Client: My target is the signal recognition particle 9 kDa protein from Heterotrichida: MVKFRDWDEFSIKGWELATNNPESTRWLLKWNSHRGEFKVKVTSAKQTYTYSLSNFEAEFNKVKQFSLTMTRLLSHSEESKKTKKKQRSRQ

The starting antibody Fv is: VH: QVQLVQSGAEVKKPGSSVKVSCKASGYIFDKVAFNWVRQAPGQGLEWMGEIYWKNLNPYYNEKFKAKATITADKSTSTAYMELSSLRSEDTAVYYCARTDDYDDDILAYWGQGTTVTVSS VL: DIQMTQSPSSLSASVGDRVTITCRASQDIFDELNWYQQKPGKAPKLLIYYASILQSGVPSRFSGSGSGTDFTFTISSLQPEDIATYFCQQDFSDLLTFGGGTKVEIK

Structure prediction before any mutation:
């Protein structure tokens, strides 16, 4: 597991996992209320990347954009499979 | 090198209280948590709660919330757990465990344990 | 609460044997499962974290695998110093829970 201190490095690595392994990549936002902290985790193929938010309110927008980008990357892979299946026999 | 040294064994009467200490060596990053884990004789491990070093906020397993009070003193690098209204079933070994510097979820460092015996 | 069901509760094996212990979570915990060794009279020692990553200084005969709900801990060649109780533990939830333990003995 790799814990990032820089958001841009974390997000690039997370997008790389989703792009290269869309079927096995999962991600989550984990709330720890008693510590006042959020963590974003991306996992695929025995790789796990983590980023801890130091201030949720200040960092909310970048997490929101990350969520939208990850949704597109994982959904785009599903659309690519559907398009290939429509165009030719799947074997 | 992180070392956790706990206070010595205690023999207590029912109805009394006990305060167990856990002193850490070395630098302590704010984003670590000190955890308390109980092991009754011949039994498995039960997580009792934690204290987060950054804000000193304790968080409890609901099972132990009425029994245990977890505190810490940053100036002495020491975490504490006080057990109240002791009963014979509170007889156990109590461990402190600290999370890793980079992985604040991973219990990487353990104290030697403190045996608390409650005898009638 | 996330329940961790560990099996077997005990086992006996010969030096050099392959030993396998399983742990099942009551819900998906991704890869957030750790393995500990506890020798008699000693504190638990972290062996494996994130299901499969060996802690520094842990011999390579120890390994872990799995994700989701089903996890496996393996000792490839049992040694006399491996007599211990082994525990799985999840940290996916902020309420940490342990498996019941597996006592490993040598025949």
């Amino acid at each position: 597991m790799v814990k990032f201190r820089d958001w841009d490095e974390f997000s690039i690595k997370g997008w790389e996992l989703a792009t290269n392994n869309p079927e096995s990549t999962r991600w989550l936002l984990k709330w720890n209320s008693h510590r006042g902290e959020f963590k974003v985790k991306v996992t695929s193929a025995k790789q796990t990347y983590t980023y801890s938010l130091s201030n949720f309110e200040a960092e909310f927008n970048k997490v929101k954009q990350f969520s939208l980008t990850m949704t597109r990357l994982l959904s785009h892979s599903e659309e690519s499979k559907k398009t290939k299946k429509k165009q030719r026999s799947r074997q | 090198q992180v070392q956790l040294v706990q206070s010595g064994a205690e023999v207590k009467k029912p109805g009394s209280s006990v305060k167990v200490s856990c002193k850490a060596s070395g630098y302590i990053f704010d984003k670590v948590a000190f955890n308390w884990v109980r092991q009754a004789p011949g039994q498995g491990l039960e997580w009792m709660g934690e204290i987060y070093w950054k804000n000193l906020n304790p968080y409890y397993n609901e099972k132990f919330k009425a029994k245990a009070t977890i505190t810490a003193d940053k100036s002495t690098s020491t975490a504490y757990m006080e057990l109240s209204s002791l009963r014979s079933e509170d007889t156990a070994v109590y461990y402190c465990a600290r999370t890793d510097d980079y992985d604040d979820d991973i219990l990487a460092y353990w104290g030697q344990g403190t045996t608390v015996t409650v005898s009638s | 609460d996330i329940q961790m069901t560990q099996s077997p509760s005990s086992l006996s094996a010969s030096v050099g044997d392959r030993v396998t212990i399983t742990c099942r979570a009551s819900q998906d915990i991704f890869d957030e499962l750790n393995w500990y060794q506890q020798k008699p009279g000693k504190a638990p020692k972290l062996l494996i974290y994130y299901a499969s990553i060996l802690q520094s200084g842990v011999p390579s005969r120890f390994s872990g695998s799995g994700s989701g709900t089903d996890f496996t801990f393996t000792i490839s060649s049992l040694q006399p110093e491996d007599i211990a109780t082994y525990f799985c533990q999840q940290d996916f939830s902020d309420l940490l829970t342990f498996g019941g333990g597996t006592k490993v003995e040598i025949k």

What does the site look like?

Consultant: It is a largely basic surface of strands and loops. VH meets target His34, Arg35, Lys39 and the acidic Glu37, while VL covers target Arg26, Leu28, Lys30 and Lys41 and reaches Met1 and Thr48. Numbering is sequential along each chain; binder residues carry a VH or VL label, and unlabelled residues are the target's. All structures and binding effects here are computed, with no experimental test behind them.

Client: What happens with VH Y102D and VL D94E?

Consultant: The predicted effect is positive, so this variant becomes the parent sequence, the base for further substitutions. VL Asp94 only rests against His34, whereas the longer glutamate also reaches Asn32 and hydrogen-bonds to Ser33 and His34. VH 102 keeps its backbone hydrogen bond to Lys3, and VH Lys31 gains a salt bridge to Glu37. Either substitution could be responsible.

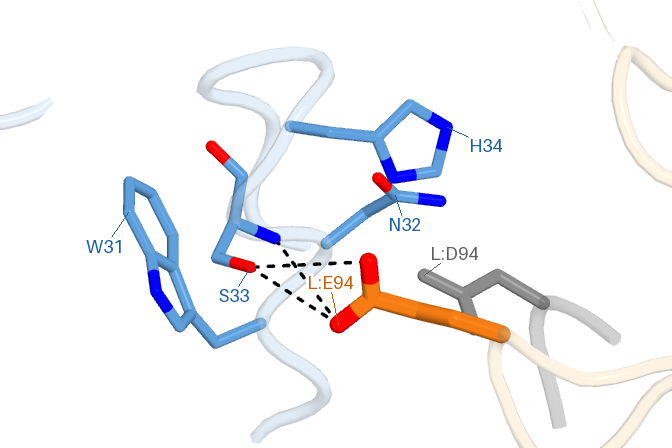
VL D94E beside target Asn32, Ser33 and His34, with the old side chain gray, the new one orange and target residues blue. Here and below, any dashes link polar atoms that lie close in one sampled model; a bond that most other predictions lack is treated as absent in the text.

Client: How about VH Y52Q, Y59T and D104Y?

Consultant: Their predicted effect is negative. The smaller side chains give up VH Tyr52's contacts with Arg35 and Glu37 and VH Tyr59's with His34. VH Tyr104 hydrogen-bonds to Glu37 but cannot replace aspartate's salt bridges to Arg35 and Lys39, and the binder shifts position.

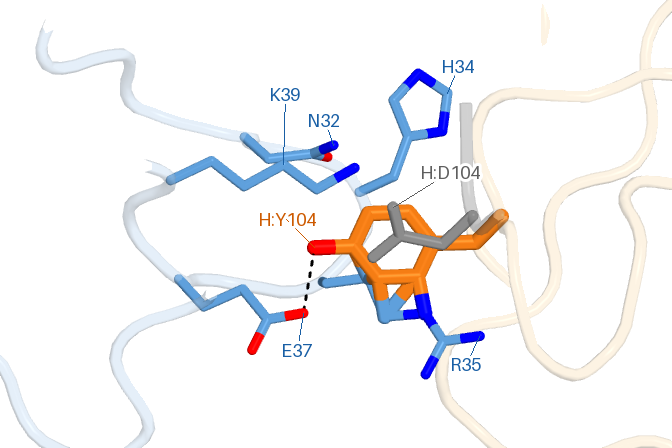
VH D104Y near target Arg35, Glu37 and Lys39.

Client: And VH N55E with VL D28E, F30D and E94S?

Consultant: The prediction is strongly negative. No reliable placement emerges, so the new contacts are unknown. Removing VL Phe30 from Arg26, Leu28 and Thr43 while shortening VL Glu94 at the His34 loop plausibly weakens separate anchors at once.

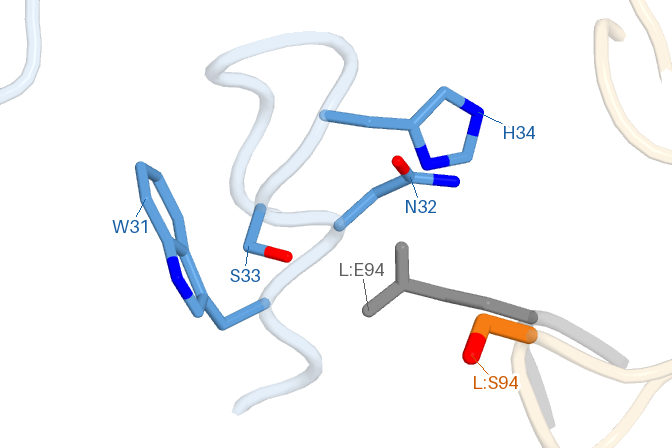
VL E94S, overlaid on the parent's pose, near target Asn32, Ser33 and His34.

Client: What of VH K31V and A33Q with VL F30T and D31E?

Consultant: This also has a strongly negative predicted effect, and the binding geometry is uncertain. In the parent sequence, VH Lys31 pairs with Glu37, VL Asp31 with Lys41, and VL Phe30 covers Leu28. Disturbing these may matter, but no single cause can be identified.

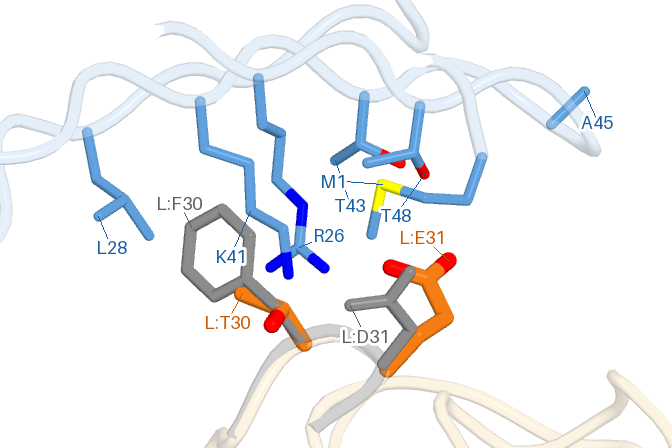
VL F30T and D31E, overlaid on the parent's pose, near target Leu28, Lys41 and Thr48.

Client: Suppose we take VH N55D and D105R with VL D28Y.

Consultant: The predicted effect is negative. VH Asp105 forms salt bridges with Lys30, Arg35 and Lys39; arginine instead puts a positive charge beside Arg35, a likely source of repulsion. VL Tyr28 trades a salt bridge to Arg26 for a hydrogen bond, and VH Asp55 finds no lasting contact.

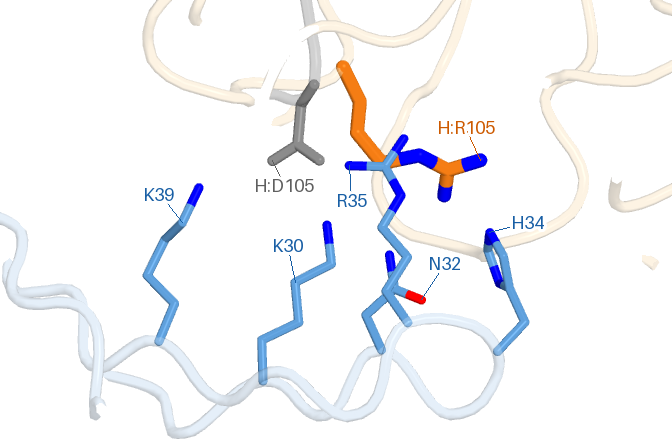
VH D105R among target Lys30, Arg35 and Lys39.

Client: What do VL D91E and E94D do?

Consultant: The predicted effect is roughly neutral, and the parent sequence stays. VL 91 keeps its backbone hydrogen bond to Lys30, while VL Asp94 retreats to touching only His34. Losing those loop hydrogen bonds without an evident cost cautions against crediting VL Glu94 alone for the earlier gain.

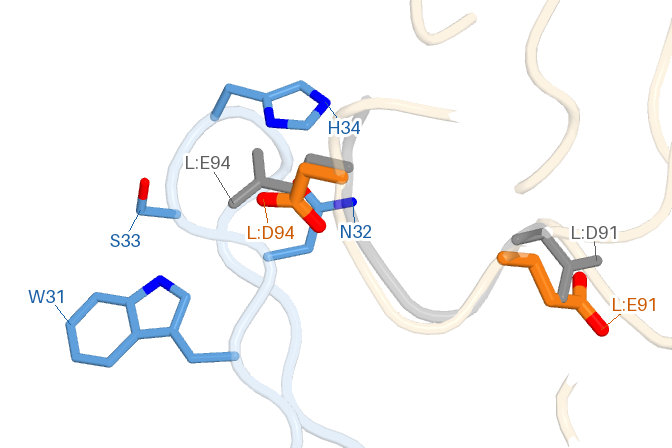
VL E94D and D91E with target Asn32, Ser33 and His34.

Client: How do VH K31R and D104E fare with VL F30Y and Y50W?

Consultant: They come out negative in the prediction. VL Trp50 extends from Met1 to Lys41, Thr48 and Thr50, and VH Arg31 adds a bond to the Leu53 backbone. However, VH Glu104 loses the salt bridges to Arg35 and Lys39, and VL Tyr30 loses Thr43. Those losses may outweigh the added contact.

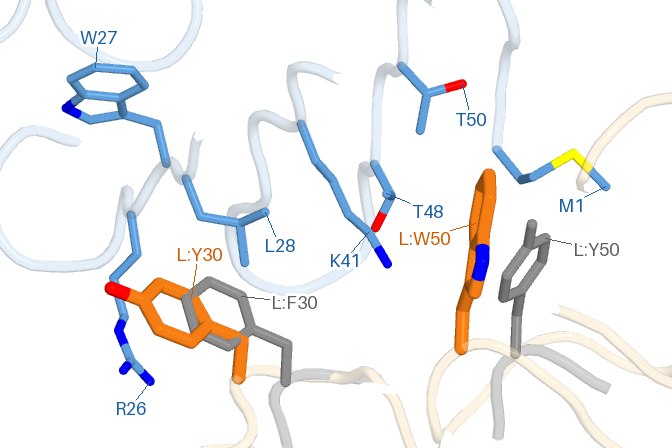
VL F30Y and Y50W near target Met1, Arg26, Leu28 and Lys41.

Client: And VH D103E with VL D28Q, F30W and E32Q?

Consultant: Here the predicted effect is strongly negative. Salt bridges disappear between VH 103 and Lys3, VL 28 and Arg26, and VL 32 and the Lys30/Lys41 pair. VL Trp30 still lies against Arg26 and Leu28, so lost charge pairing seems the likelier explanation: glutamine resembles glutamate in shape but is neutral.

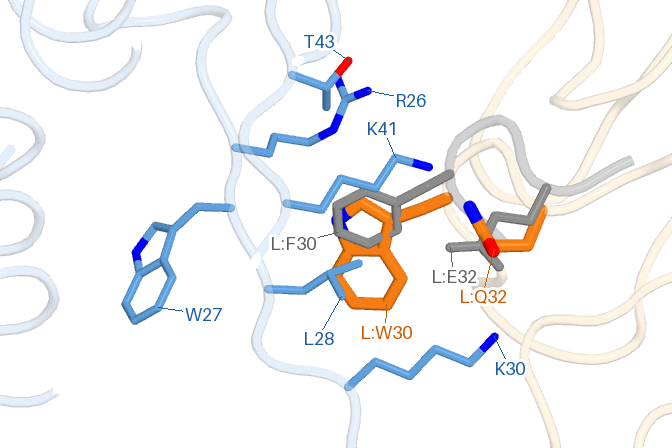
VL F30W and E32Q near target Arg26, Leu28, Lys30 and Lys41.

Client: What about VH Y52L and D104I with VL F30W and E32R?

Consultant: Strongly negative is the prediction, with no dependable model of the complex. VH Ile104 cannot pair with Arg35 and Lys39 as aspartate does, and VL Arg32 reverses the charge that faces Lys30 and Lys41. Both seem poorly suited to this basic surface.

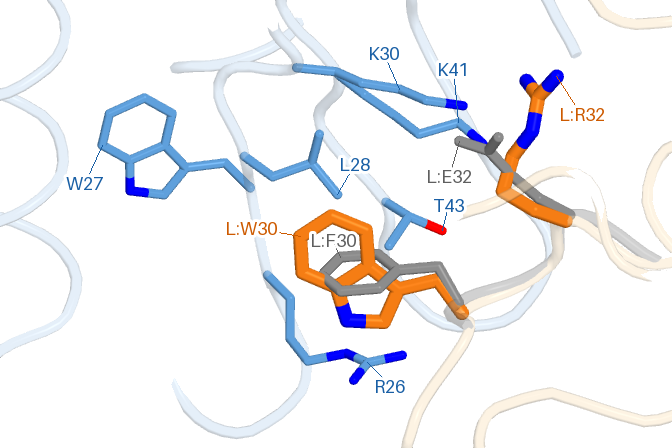
VL F30W and E32R, overlaid on the parent's pose, near target Leu28, Lys30 and Lys41.

Client: And VH Y52L with VL F30D?

Consultant: That pair has a negative predicted effect. VH Leu52 keeps contact with Arg35 but loses Glu37. VL Asp30 still touches Leu28 and gains salt bridges to Arg26 and Lys41, yet VL Asp28 loses its own to Arg26. Another acid here may partly compete for an existing partner.

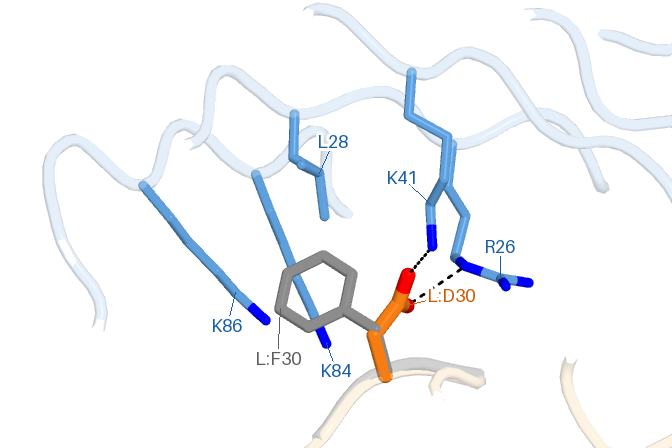
VL F30D near target Arg26, Leu28 and Lys41, with the parent overlaid on the new pose.

Client: What comes of VL D31T and I53H?

Consultant: The predicted effect is positive, and both enter the parent sequence. VL Ile53 only grazes Met1, whereas histidine sits against Met1 and Thr48 and hydrogen-bonds to the latter. VL Thr31 gives up aspartate's bonds to Lys41 and Thr48, but VH Asp105 now pairs with Lys41. This handover of partners may explain the gain.

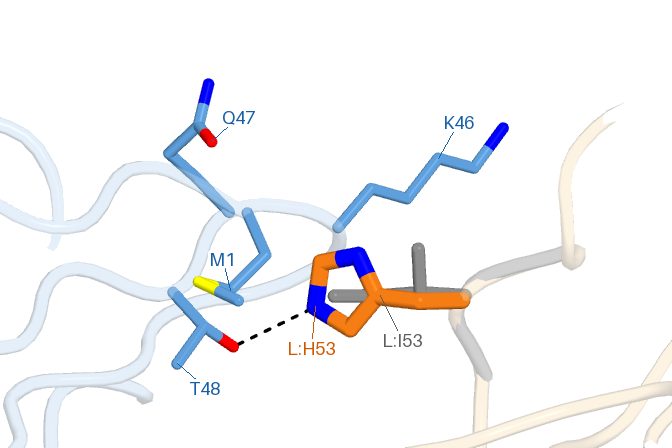
VL I53H near target Met1 and Thr48, with the previous parent overlaid on the new pose.

Client: Consider VH Y52W and L107I with VL D91Q and F92L.

Consultant: Together they have a positive predicted effect and are carried forward. VH Trp52 stays against Arg35 and Glu37 without tyrosine's hydrogen bond. VL Gln91 keeps the backbone bond to Lys30 but loses the salt bridge, VL Leu92 only brushes Leu28, and VH 107 remains out of steady contact. These local changes do not explain the gain. The binder also shifts, bringing VH Asn55 and Asn57 into hydrogen bonds with the target's His34 backbone, which may contribute.

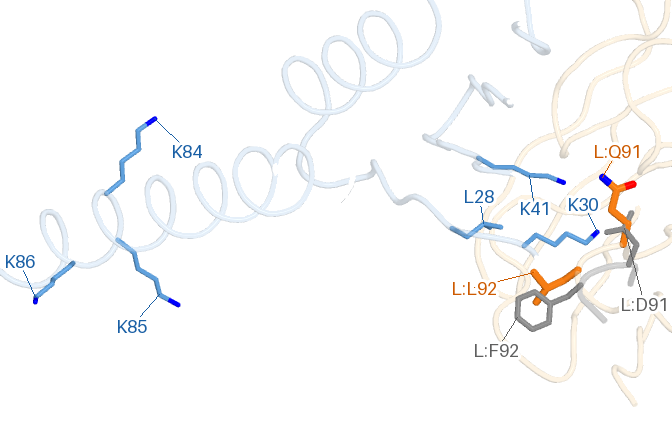
VL F92L and D91Q near target Leu28, Lys30 and Lys86.

Client: What happens with VH D104G and VL T31D?

Consultant: Against the new parent sequence, the predicted effect is negative. VH Gly104 keeps the backbone bond to Arg35 but has no side chain for Arg35 or Lys39, and may loosen the loop. VL Asp31 regains its salt bridge to Lys41, apparently without compensating.

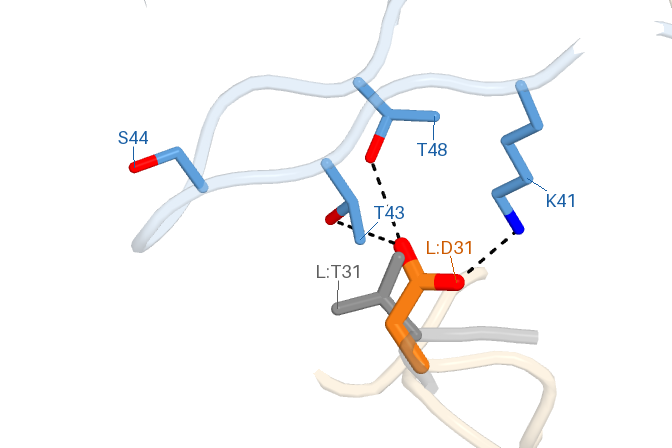
VL T31D beside target Lys41, Thr43 and Thr48.

Client: And VH D104N with VL T31S and S52K?

Consultant: This variant's predicted effect is positive, making it the parent sequence. VH Asn104 replaces salt bridges with hydrogen bonds to Arg35, Glu37 and Lys39; an amide, which both donates and accepts, may suit that mixed charge. VL Lys52 settles against Ala45 and Lys46, which serine only skims, and bonds to the Ser44 backbone. VL Ser31 still touches Thr43 but loses threonine's hydrogen bonds. The credit cannot be divided.

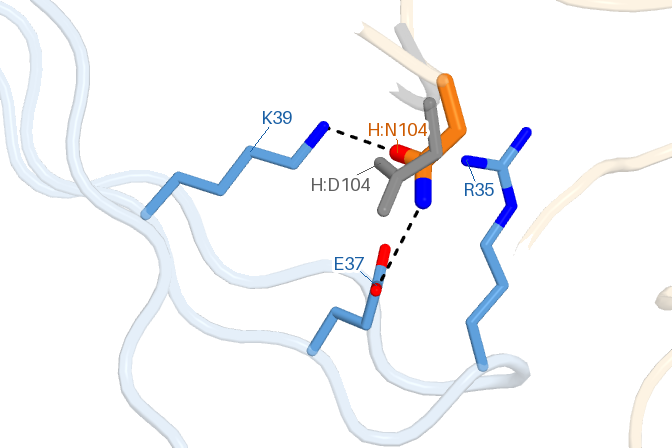
VH D104N among target Arg35, Glu37 and Lys39.

Client: How about VH D105E and VL S31L?

Consultant: The prediction is negative. VH Glu105 retains salt bridges to Lys30, Lys39 and Lys41 but misses Arg35, suggesting that length matters as well as charge. VL Leu31 touches Thr43 as serine does, though its bulk might explain why VL Tyr50 loses contact with Thr48.

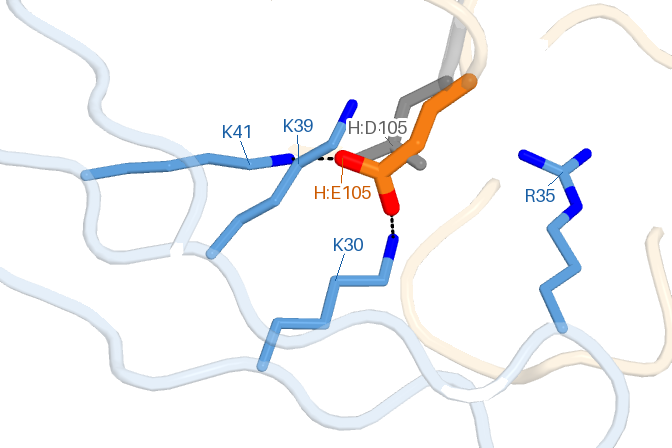
VH D105E among target Lys30, Arg35, Lys39 and Lys41.

Client: What do VH D105Y and VL F30Q give?

Consultant: A strongly negative predicted effect. VH Tyr105 lies against Lys30, Asn32 and Lys39 but forfeits all of aspartate's salt bridges. VL Gln30 keeps contact with Arg26 and Leu28 and adds a bond to the Trp27 backbone. The missing charge is the likelier cause, although the lost VL ring may contribute.

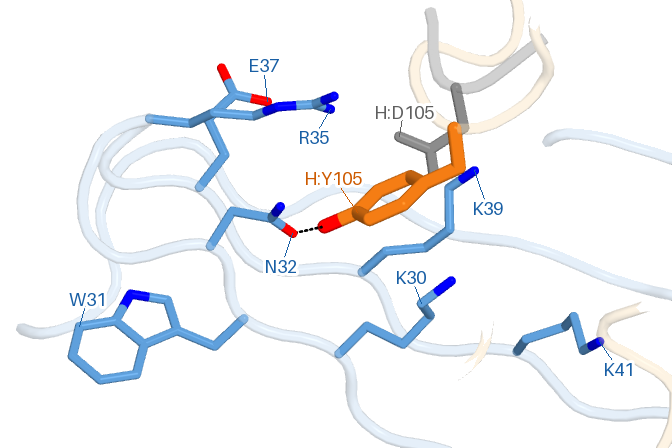
VH D105Y near target Lys30, Asn32, Arg35 and Lys39.

Client: And VL E32H with Q91F?

Consultant: Their predicted effect is strongly negative. VL Glu32 touches Leu28 and pairs with Lys30 and Lys41, while histidine offers only a hydrogen bond to Lys41. VL Phe91 preserves the backbone bond to Lys30, which points toward the lost acid without proving it responsible.

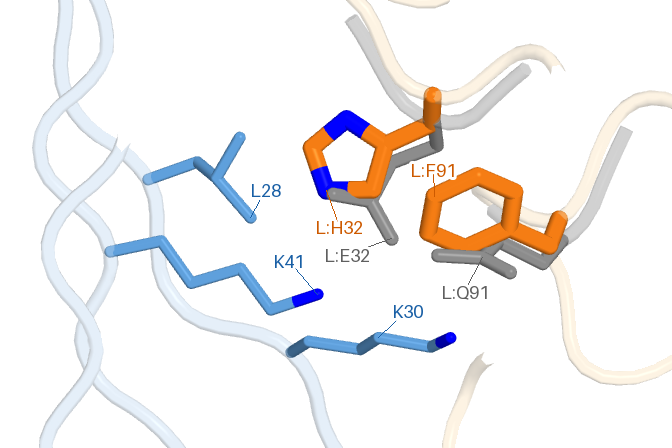
VL E32H and Q91F near target Leu28, Lys30 and Lys41.

Client: Which design is best overall?

Consultant: The best carries VH Y52W, Y102D, D104N and L107I, with VL D31S, S52K, I53H, D91Q, F92L and D94E. Its predicted binding is far better than the starting design's, and its interface is modelled with confidence.

Its sequence is: VH: QVQLVQSGAEVKKPGSSVKVSCKASGYIFDKVAFNWVRQAPGQGLEWMGEIWWKNLNPYYNEKFKAKATITADKSTSTAYMELSSLRSEDTAVYYCARTDDDDNDIIAYWGQGTTVTVSS VL: DIQMTQSPSSLSASVGDRVTITCRASQDIFSELNWYQQKPGKAPKLLIYYAKHLQSGVPSRFSGSGSGTDFTFTISSLQPEDIATYFCQQQLSELLTFGGGTKVEIK

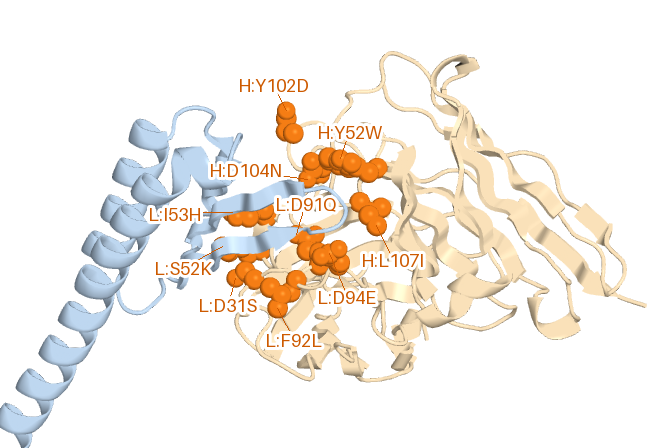
The final complex, with the target pale blue, the binder pale orange and side chains that differ from the start as orange spheres.

Client: So what does this target want from a binder?

Consultant: The predictions favor well-placed acids at the center: VH Asp105 among Lys30, Arg35, Lys39 and Lys41, and VL Glu32 against Lys30 and Lys41, with VL Asp28 pairing with Arg26 to one side. They also favor aromatic packing, from VL Phe30 on Arg26 and Leu28 and from VH Trp52 or Tyr52 on the target's Arg35 and Glu37.

Elsewhere, hydrogen-bonding side chains fare well: VH Asn104 where Glu37 interrupts the positive charge, VL Glu94 at the His34 loop, VL His53 at Thr48 and VL Lys52 along the Ser44 loop. Since the substitutions come in groups, each preference is an inference.

The predictions argue against neutralizing or reversing the central acids, lengthening VH Asp105, putting glycine or a larger side chain at VH 104, and replacing VL Phe30 or the ring at VH 52. Even on this basic surface, they favor an acid with the right reach and an available partner over simply adding negative charge.